The target is a cyclic-phosphate processing receiver domain-containing protein from Bacillaceae.

Target sequence: MEKISVFLDDIREAPDGYVLAETMDECLNLLKNFEIEHLSLDHDLLNNTRNGTMLVEIMVSEKLFANRITIHSANSVRLRECTIP

Starting nanobody, numbered sequentially along the chain: QVQLVESGGGLVQAGGSLTLSCVASGRTSSIKAMGWFRQAPGKEREFVAAILRNVDATNYADSVKGRFTISRDDAKNTVYLQMNSLKPEETAVYYCAAQITYGPLRDLSEYDYWGQGTQVTVSS

This is the structural model for those sequences.
């Protein structure tokens, strides 16, 4: 089925080929509407608001999936790759 | 702030094809998704198809998969609905709609702007 890649970031522009979600709610709606190949999450957004923990918990409870999940930053934070069932 | 104008409706025989167009004007850079809904006489408006603005990602109602294709031309701010193998029960007014925030694509209450509609009549 059609797959998209989503870049969740409230500050930066998304890379080419990515859909920019500026909020957790936009990200969740994209996850509900489409299959996700790559979900890239802003490190700073995750750290400061509990949004990352809530996002993963909601994904598990609503059975929302991405083939690859990574964390991005403008600086030197290494991306970590994971998959949610 | 955003205006949507549909065109391309008309009378077509069952099994035939028709292409609808929706031209957006105004503050079109705010549009994140565009979709088509339809309303047959005496029935509620129902989802047909939607497409995201910046990537080739589409969502179709089950009843139209394989027969209808939604596409876009971003340079013209236009979305198209190619309808093939049309059935008489697809007689309806077809509406173009736009979201400015990514929401549930199939929920008509989540669309911010609507066109006036274009009539499609499929004769048996």
């Amino acid at each position: 089925m059609e797959k998209i890649s989503v870049f969740l970031d409230d500050i930066r522009e998304a890379p080419d080929g990515y859909v920019l979600a500026e909020t957790m709610d936009e990200c969740l709606n994209l996850l509900k509407n489409f299959e996700i190949e790559h979900l890239s999450l802003d490190h700073d957004l995750l750290n400061n608001t509990r949004n990352g923990t809530m996002l993963v918990e909601i994904m598990v409870s609503e059975k929302l999936f991405a083939n690859r999940i990574t964390i991005h930053s403008a600086n030197s934070v290494r991306l970590r790759e994971c998959t949610i069932p | 702030q955003v205006q949507l104008v549909e065109s391309g409706g008309g009378l077509v025989q069952a099994g035939g094809s028709l292409t609808l167009s929706c031209v957006a004007s105004g503050r079109t850079s705010s549009i994140k998704a565009m979709g088509w809904f339809r309303q047959a006489p005496g029935k509620e408006r129902e989802f047909v198809a939607a497409i995201l603005r910046n990537v080739d990602a589409t969502n179709y109602a089950d009843s139209v998969k394989g027969r209808f294709t939604i596409s876009r031309d971003d340079a013209k701010n236009t979305v198209y609905l190619q309808m093939n193998s049309l059935k008489p029960e697809e007689t309806a007014v077809y509406y173009c709609a736009a979201q400015i925030t990514y929401g549930p694509l199939r929920d008509l209450s989540e669309y911010d702007y609507w066109g006036q509609g274009t009539q499609v009549t499929v004769s048996s």

All structures and binding effects here are computational predictions, not experimental measurements.

## Step 1: G103P

G103P in CDR3 gives a worse predicted binder than its parent, the starting nanobody. Binder G103 makes a backbone hydrogen bond to target N33, whereas the proline variant has no reliable bound pose. Proline lacks an amide hydrogen and restricts the backbone, and either property could disturb this part of the loop.

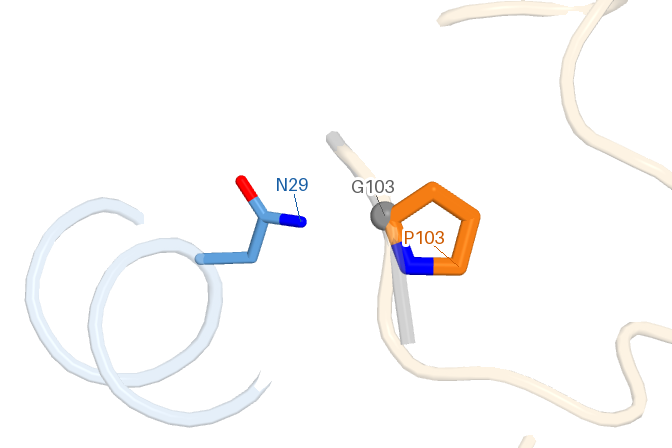
G103P beside target N29, with the old side chain in gray, the new one in orange and target residues in blue. Each close-up shows one of several predicted models, with close polar atoms joined by dashes; the discussion ignores those that don't recur across predictions.

## Step 2: Y102L and L105G

Assessed for binding to the target, the Y102L/L105G variant is predicted to bind less strongly than the parent. Binder Y102 lies against target V19, E26 and L30, with backbone hydrogen bonds to E26 and N29. Binder L105 contacts target N33 and F34, and its backbone bonds to N33. The variant cannot be placed with confidence. Both mutations remove packing surface, but their effects cannot be separated.

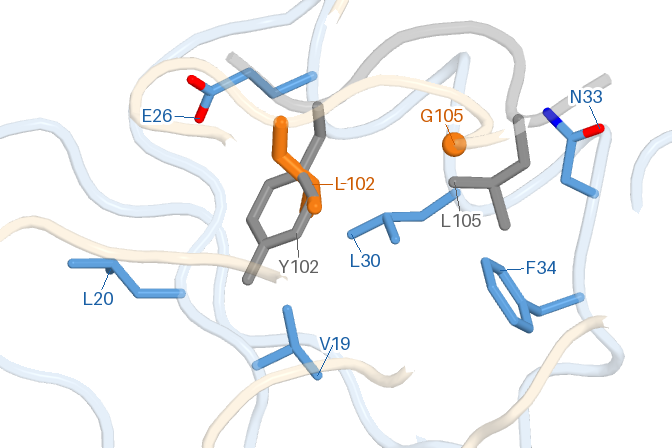
Y102L and L105G with target V19, L20, E26, L30, N33 and F34.

## Step 3: Y102R

The Y102R variant should bind less tightly than the parent. No dependable arrangement replaces the tyrosine's contacts with target V19, E26 and L30. Arginine could in principle pair with target E26, but a flexible, charged side chain is probably a poor substitute for a ring against valine and leucine.

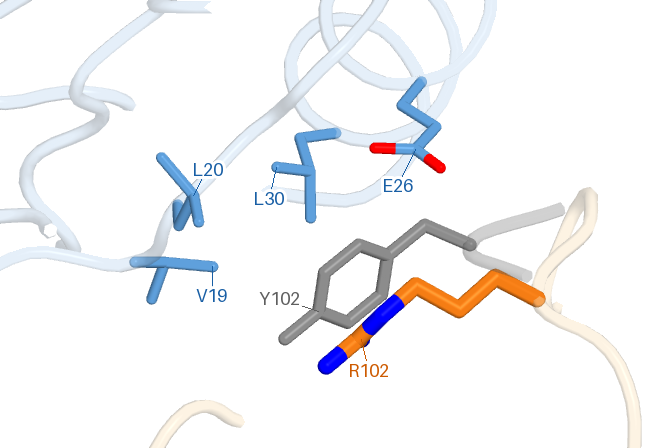
Y102R with target V19, L20, E26 and L30.

## Step 4: A57R

Predicted affinity after A57R in CDR2 stands above that of the parent. The alanine contacts target F34, while the arginine reaches target I4, suggesting that a longer side chain makes better use of this nonpolar surface.

Contacts also shift elsewhere. Binder V55 gains packing against target Y18, as does binder P104 against target N33, and binder Y102 gains a hydrogen bond to the target L20 backbone. Lost are the salt bridge from binder K32 to target E22, the hydrogen bond from binder N59 to the target N33 backbone, and the contact of binder T101 with target E26. The benefit may therefore reflect a broader resettling of the interface. The A57R variant becomes the parent.

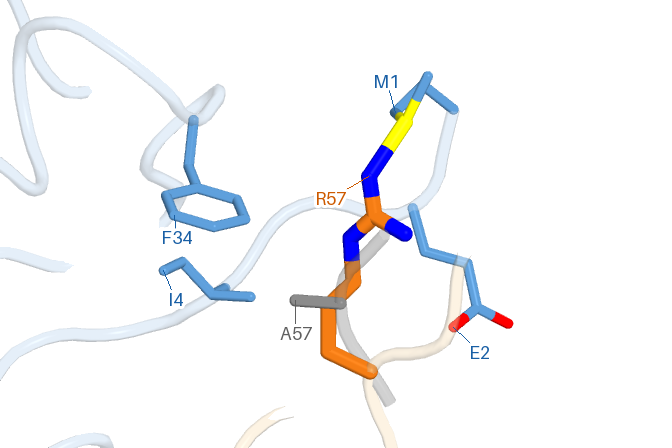
A57R with target M1, E2, I4 and F34.

## Step 5: L52G

The L52G variant's computed affinity appears far lower than the parent's. Binder L52, in CDR2, rests against target F34, and with glycine no convincing complex emerges. Removing the side chain probably leaves a gap beside the aromatic ring and may also loosen the loop.

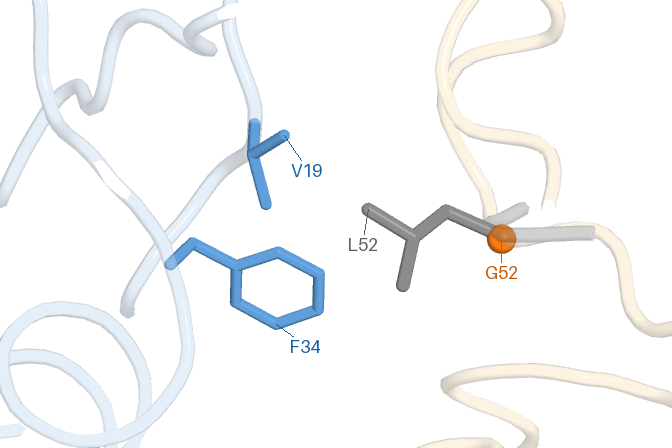
L52G laid onto the parent's pose, with target V19 and F34.

## Step 6: V55S and Y102T

The V55S/Y102T variant is expected to bind far less avidly than the parent. Binder V55 covers target G17, Y18 and V19, while binder Y102 contacts target V19, E26 and L30 and bonds to the L20 backbone. The variant's binding mode is uncertain. Small polar residues plausibly weaken the packing around target V19, although neither mutation can be assigned the loss alone.

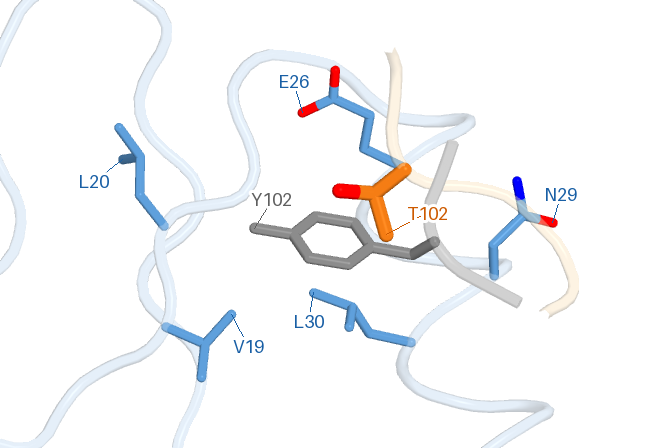
Y102T with target V19, L20, E26, N29 and L30.

## Step 7: V55K

V55K yields a far worse predicted binder. The valine's fit against target G17, Y18 and V19 gives way to a poorly defined complex. This patch seems to suit a compact nonpolar side chain, and lysine may be too long or too costly to remove from water.

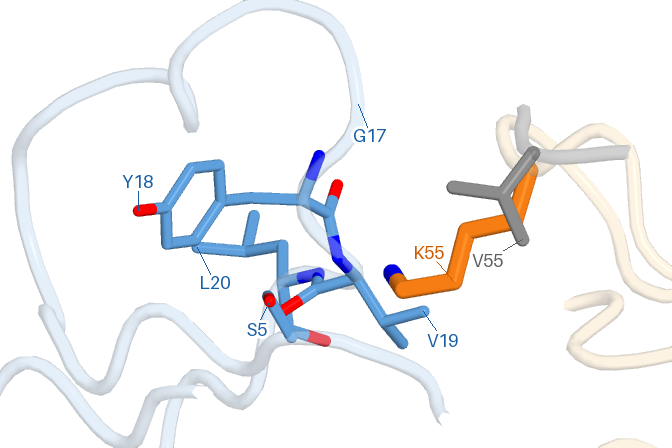
V55K laid onto the parent's pose, with target S5, G17, Y18, V19 and L20.

## Step 8: Y102S and P104H

When binding is modelled for the Y102S/P104H variant, it is weaker than the parent's. Serine removes the binder ring that meets target V19, E26 and L30, and histidine replaces the proline lying against target N33. No trustworthy pose shows what the new residues do. Lost aromatic packing, a less constrained CDR3, or both could be responsible.

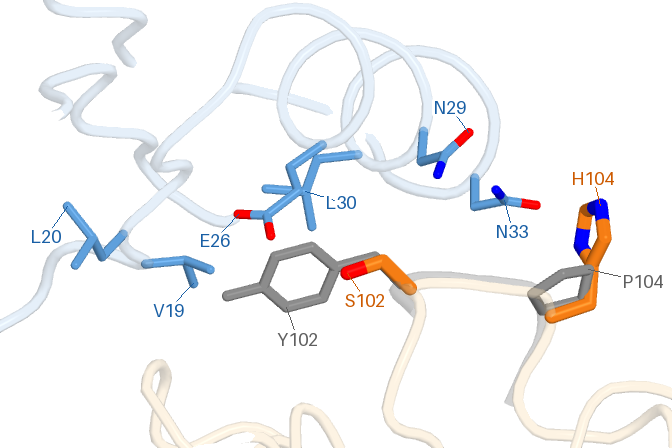
Y102S and P104H laid onto the parent's pose, with target V19, L20, E26, N29, L30 and N33.

## Step 9: L52V and Y102V

By prediction, the L52V/Y102V variant should bind far less tightly than the parent. Its position on the target is unresolved. Valine is hydrophobic but may be too short to reach target F34 from binder position 52, or to span target V19, E26 and L30 from position 102. This step does not show how much each mutation costs.

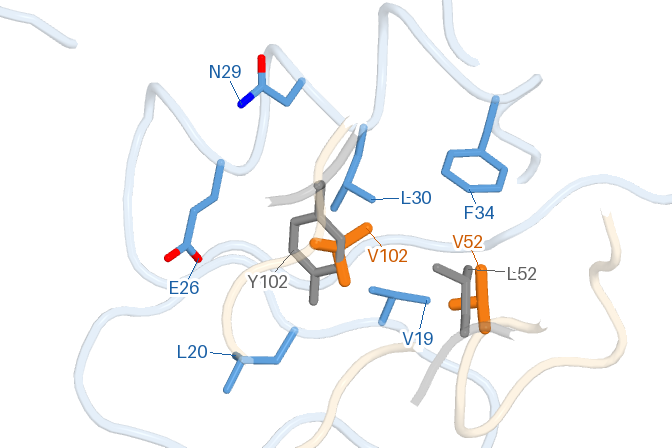
L52V and Y102V with target V19, L20, E26, N29, L30 and F34.

## Step 10: L105R

Computed affinity after L105R falls far below that of the parent. Binder L105 sits against target F34, as binder L52 does, and the arginine variant finds no well-supported pose. A charged group probably disrupts the hydrophobic cluster that CDR2 and CDR3 form around this ring.

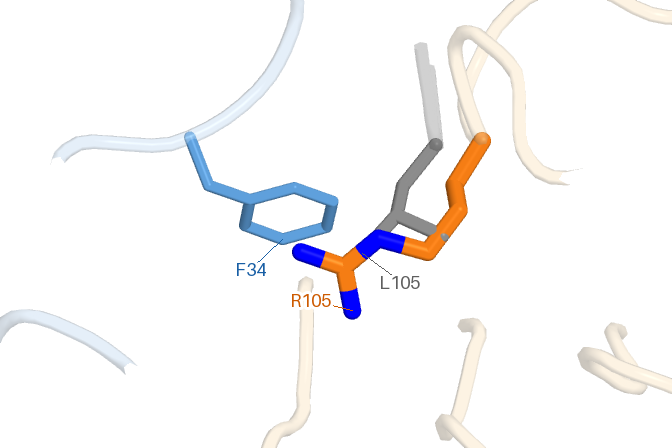
L105R with target F34.

## Step 11: R57W

The R57W variant's predicted affinity seems about the same as the parent's. Where binder R57 contacts target I4, tryptophan packs against target E2, I4 and F34 and hydrogen-bonds to the E2 backbone. The added contacts bring no evident gain, so they do not explain the outcome. The position appears to accept large side chains of quite different chemistry, and the parent keeps R57.

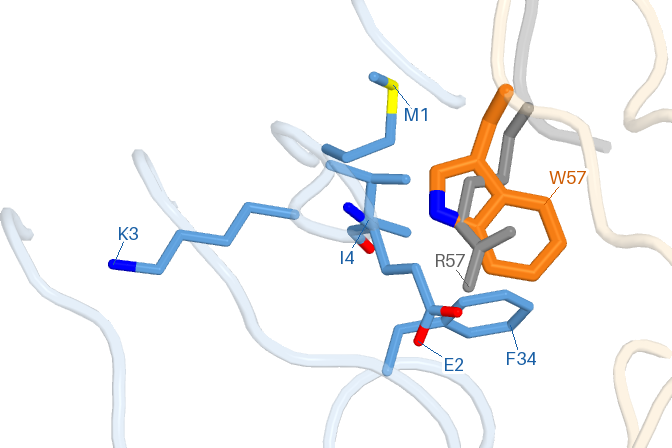
R57W with target M1, E2, K3, I4 and F34.

## Step 12: L52Y

The L52Y variant is expected to bind less avidly than the parent. Tyrosine might in principle stack on target F34, the leucine's packing partner, but no reliable complex supports this. Its larger, rigid ring and polar hydroxyl may not fit the space that leucine occupies.

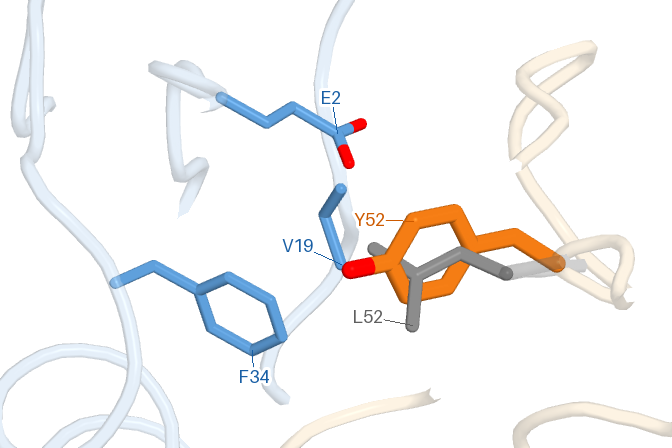
L52Y with target E2, V19 and F34.

## Step 13: G103S

G103S produces a better predicted binder. Glycine and serine both only graze target N33 and F34, but the neighboring binder residue, Y102, gains a backbone hydrogen bond to target N33. Serine may steady a favorable loop shape while keeping the amide hydrogen and some of the freedom that proline removes. G103S joins A57R in the parent.

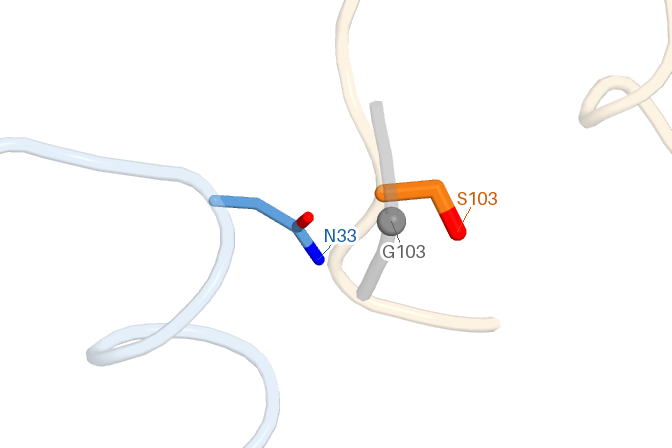
G103S with target N33.

## Step 14: N54T and I100T

Evaluated against the target, the N54T/I100T variant is predicted to bind more strongly than the parent. Neither binder N54 in CDR2 nor I100 in CDR3 makes a persistent target contact. After mutation, binder T54 only brushes target Y18 and V19, and binder T100 still has no stable partner on the target. These contacts do not account for the gain, and neither mutation is tested alone. Both are carried into the parent.

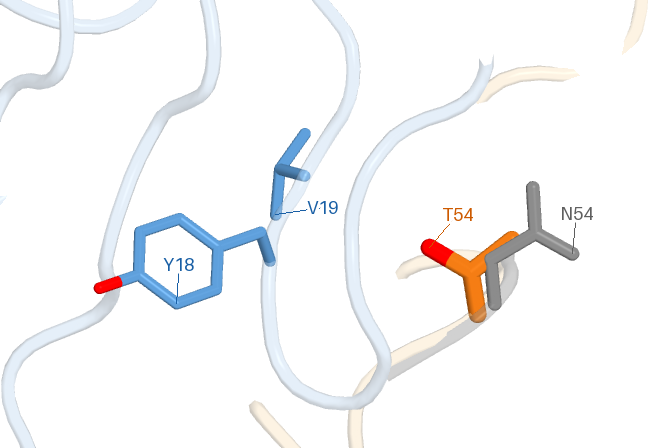
N54T with target Y18 and V19.

## Step 15: L52I

The L52I variant should, as modelled, bind less tightly than the parent. Binder L52 now contacts both I4 and F34 of the target, whereas isoleucine retains only F34. Binder R57 loses its contact with target F34, and its hydrogen bond moves from the backbone of target E2 to that of K3. Binder Y102 also loses its packing against target N29. Because leucine and isoleucine are isomers, the result suggests that side-chain shape matters here as well as hydrophobicity.

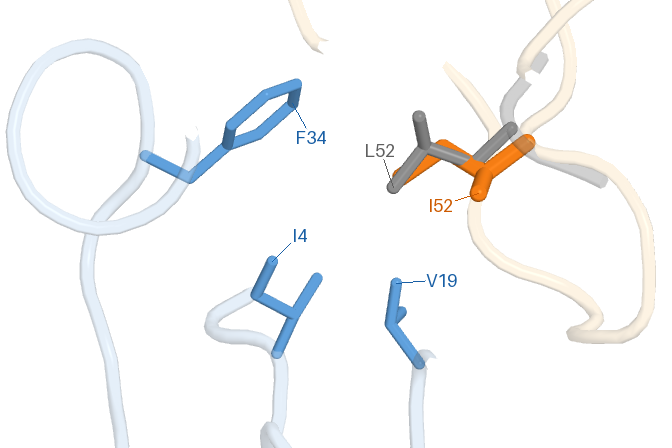
L52I with target I4, V19 and F34.

## Step 16: Y102V

Predicted affinity after Y102V stands far below that of the parent. Binder Y102 packs against target V19, E26, N29 and L30, bonds through its hydroxyl to the L20 backbone, and bonds through its own backbone to N33. The valine variant has no clear binding mode. Valine offers neither the broad ring nor the hydroxyl, which probably explains the loss, and the parent retains Y102.

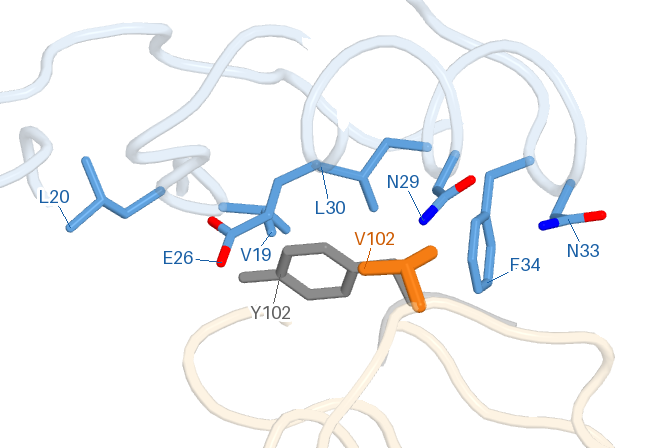
Y102V laid onto the parent's pose, with target V19, L20, E26, N29, L30, N33 and F34.

## Final design and target preferences

The best design carries N54T, A57R, I100T and G103S, and is predicted to bind far better than the starting nanobody, with a confidently modelled interface.

Final sequence: QVQLVESGGGLVQAGGSLTLSCVASGRTSSIKAMGWFRQAPGKEREFVAAILRTVDRTNYADSVKGRFTISRDDAKNTVYLQMNSLKPEETAVYYCAAQTTYSPLRDLSEYDYWGQGTQVTVSS

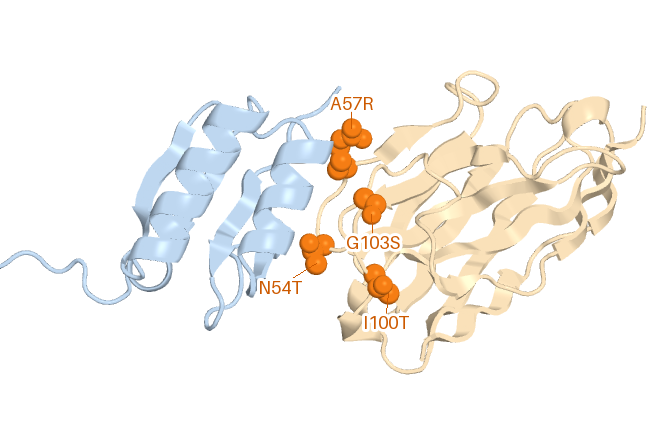
The whole final complex, with the target in pale blue, the binder in pale orange and side chains that differ from the start as orange spheres.

The predictions favor a binder that covers two neighboring, largely nonpolar patches. At the first, binder Y102 spans the target strand bearing V19 and L20 and the helix bearing E26, N29, L30 and N33. Binder V55 adds compact hydrophobic packing against target G17 to V19. Binder K32 forms a salt bridge with target E26, although no mutation tests its importance.

At the second patch, around target I4 and F34, the predictions favor leucine at binder positions 52 and 105 and a large residue at 57, where arginine and tryptophan fare about equally. In the final design, binder R57 contacts target M1, I4 and F34 and bonds to the E2 backbone, while binder P104 rests against target N33. Among binder positions with little or no direct contact, serine is favored at 103, and threonines at 54 and 100 are favored as a pair.

The predictions disfavor lysine at binder position 55, arginine at 105, proline at 103, and changes to the size or branching of L52. Every variant that replaces binder Y102, alone or alongside another mutation, is predicted to bind more weakly.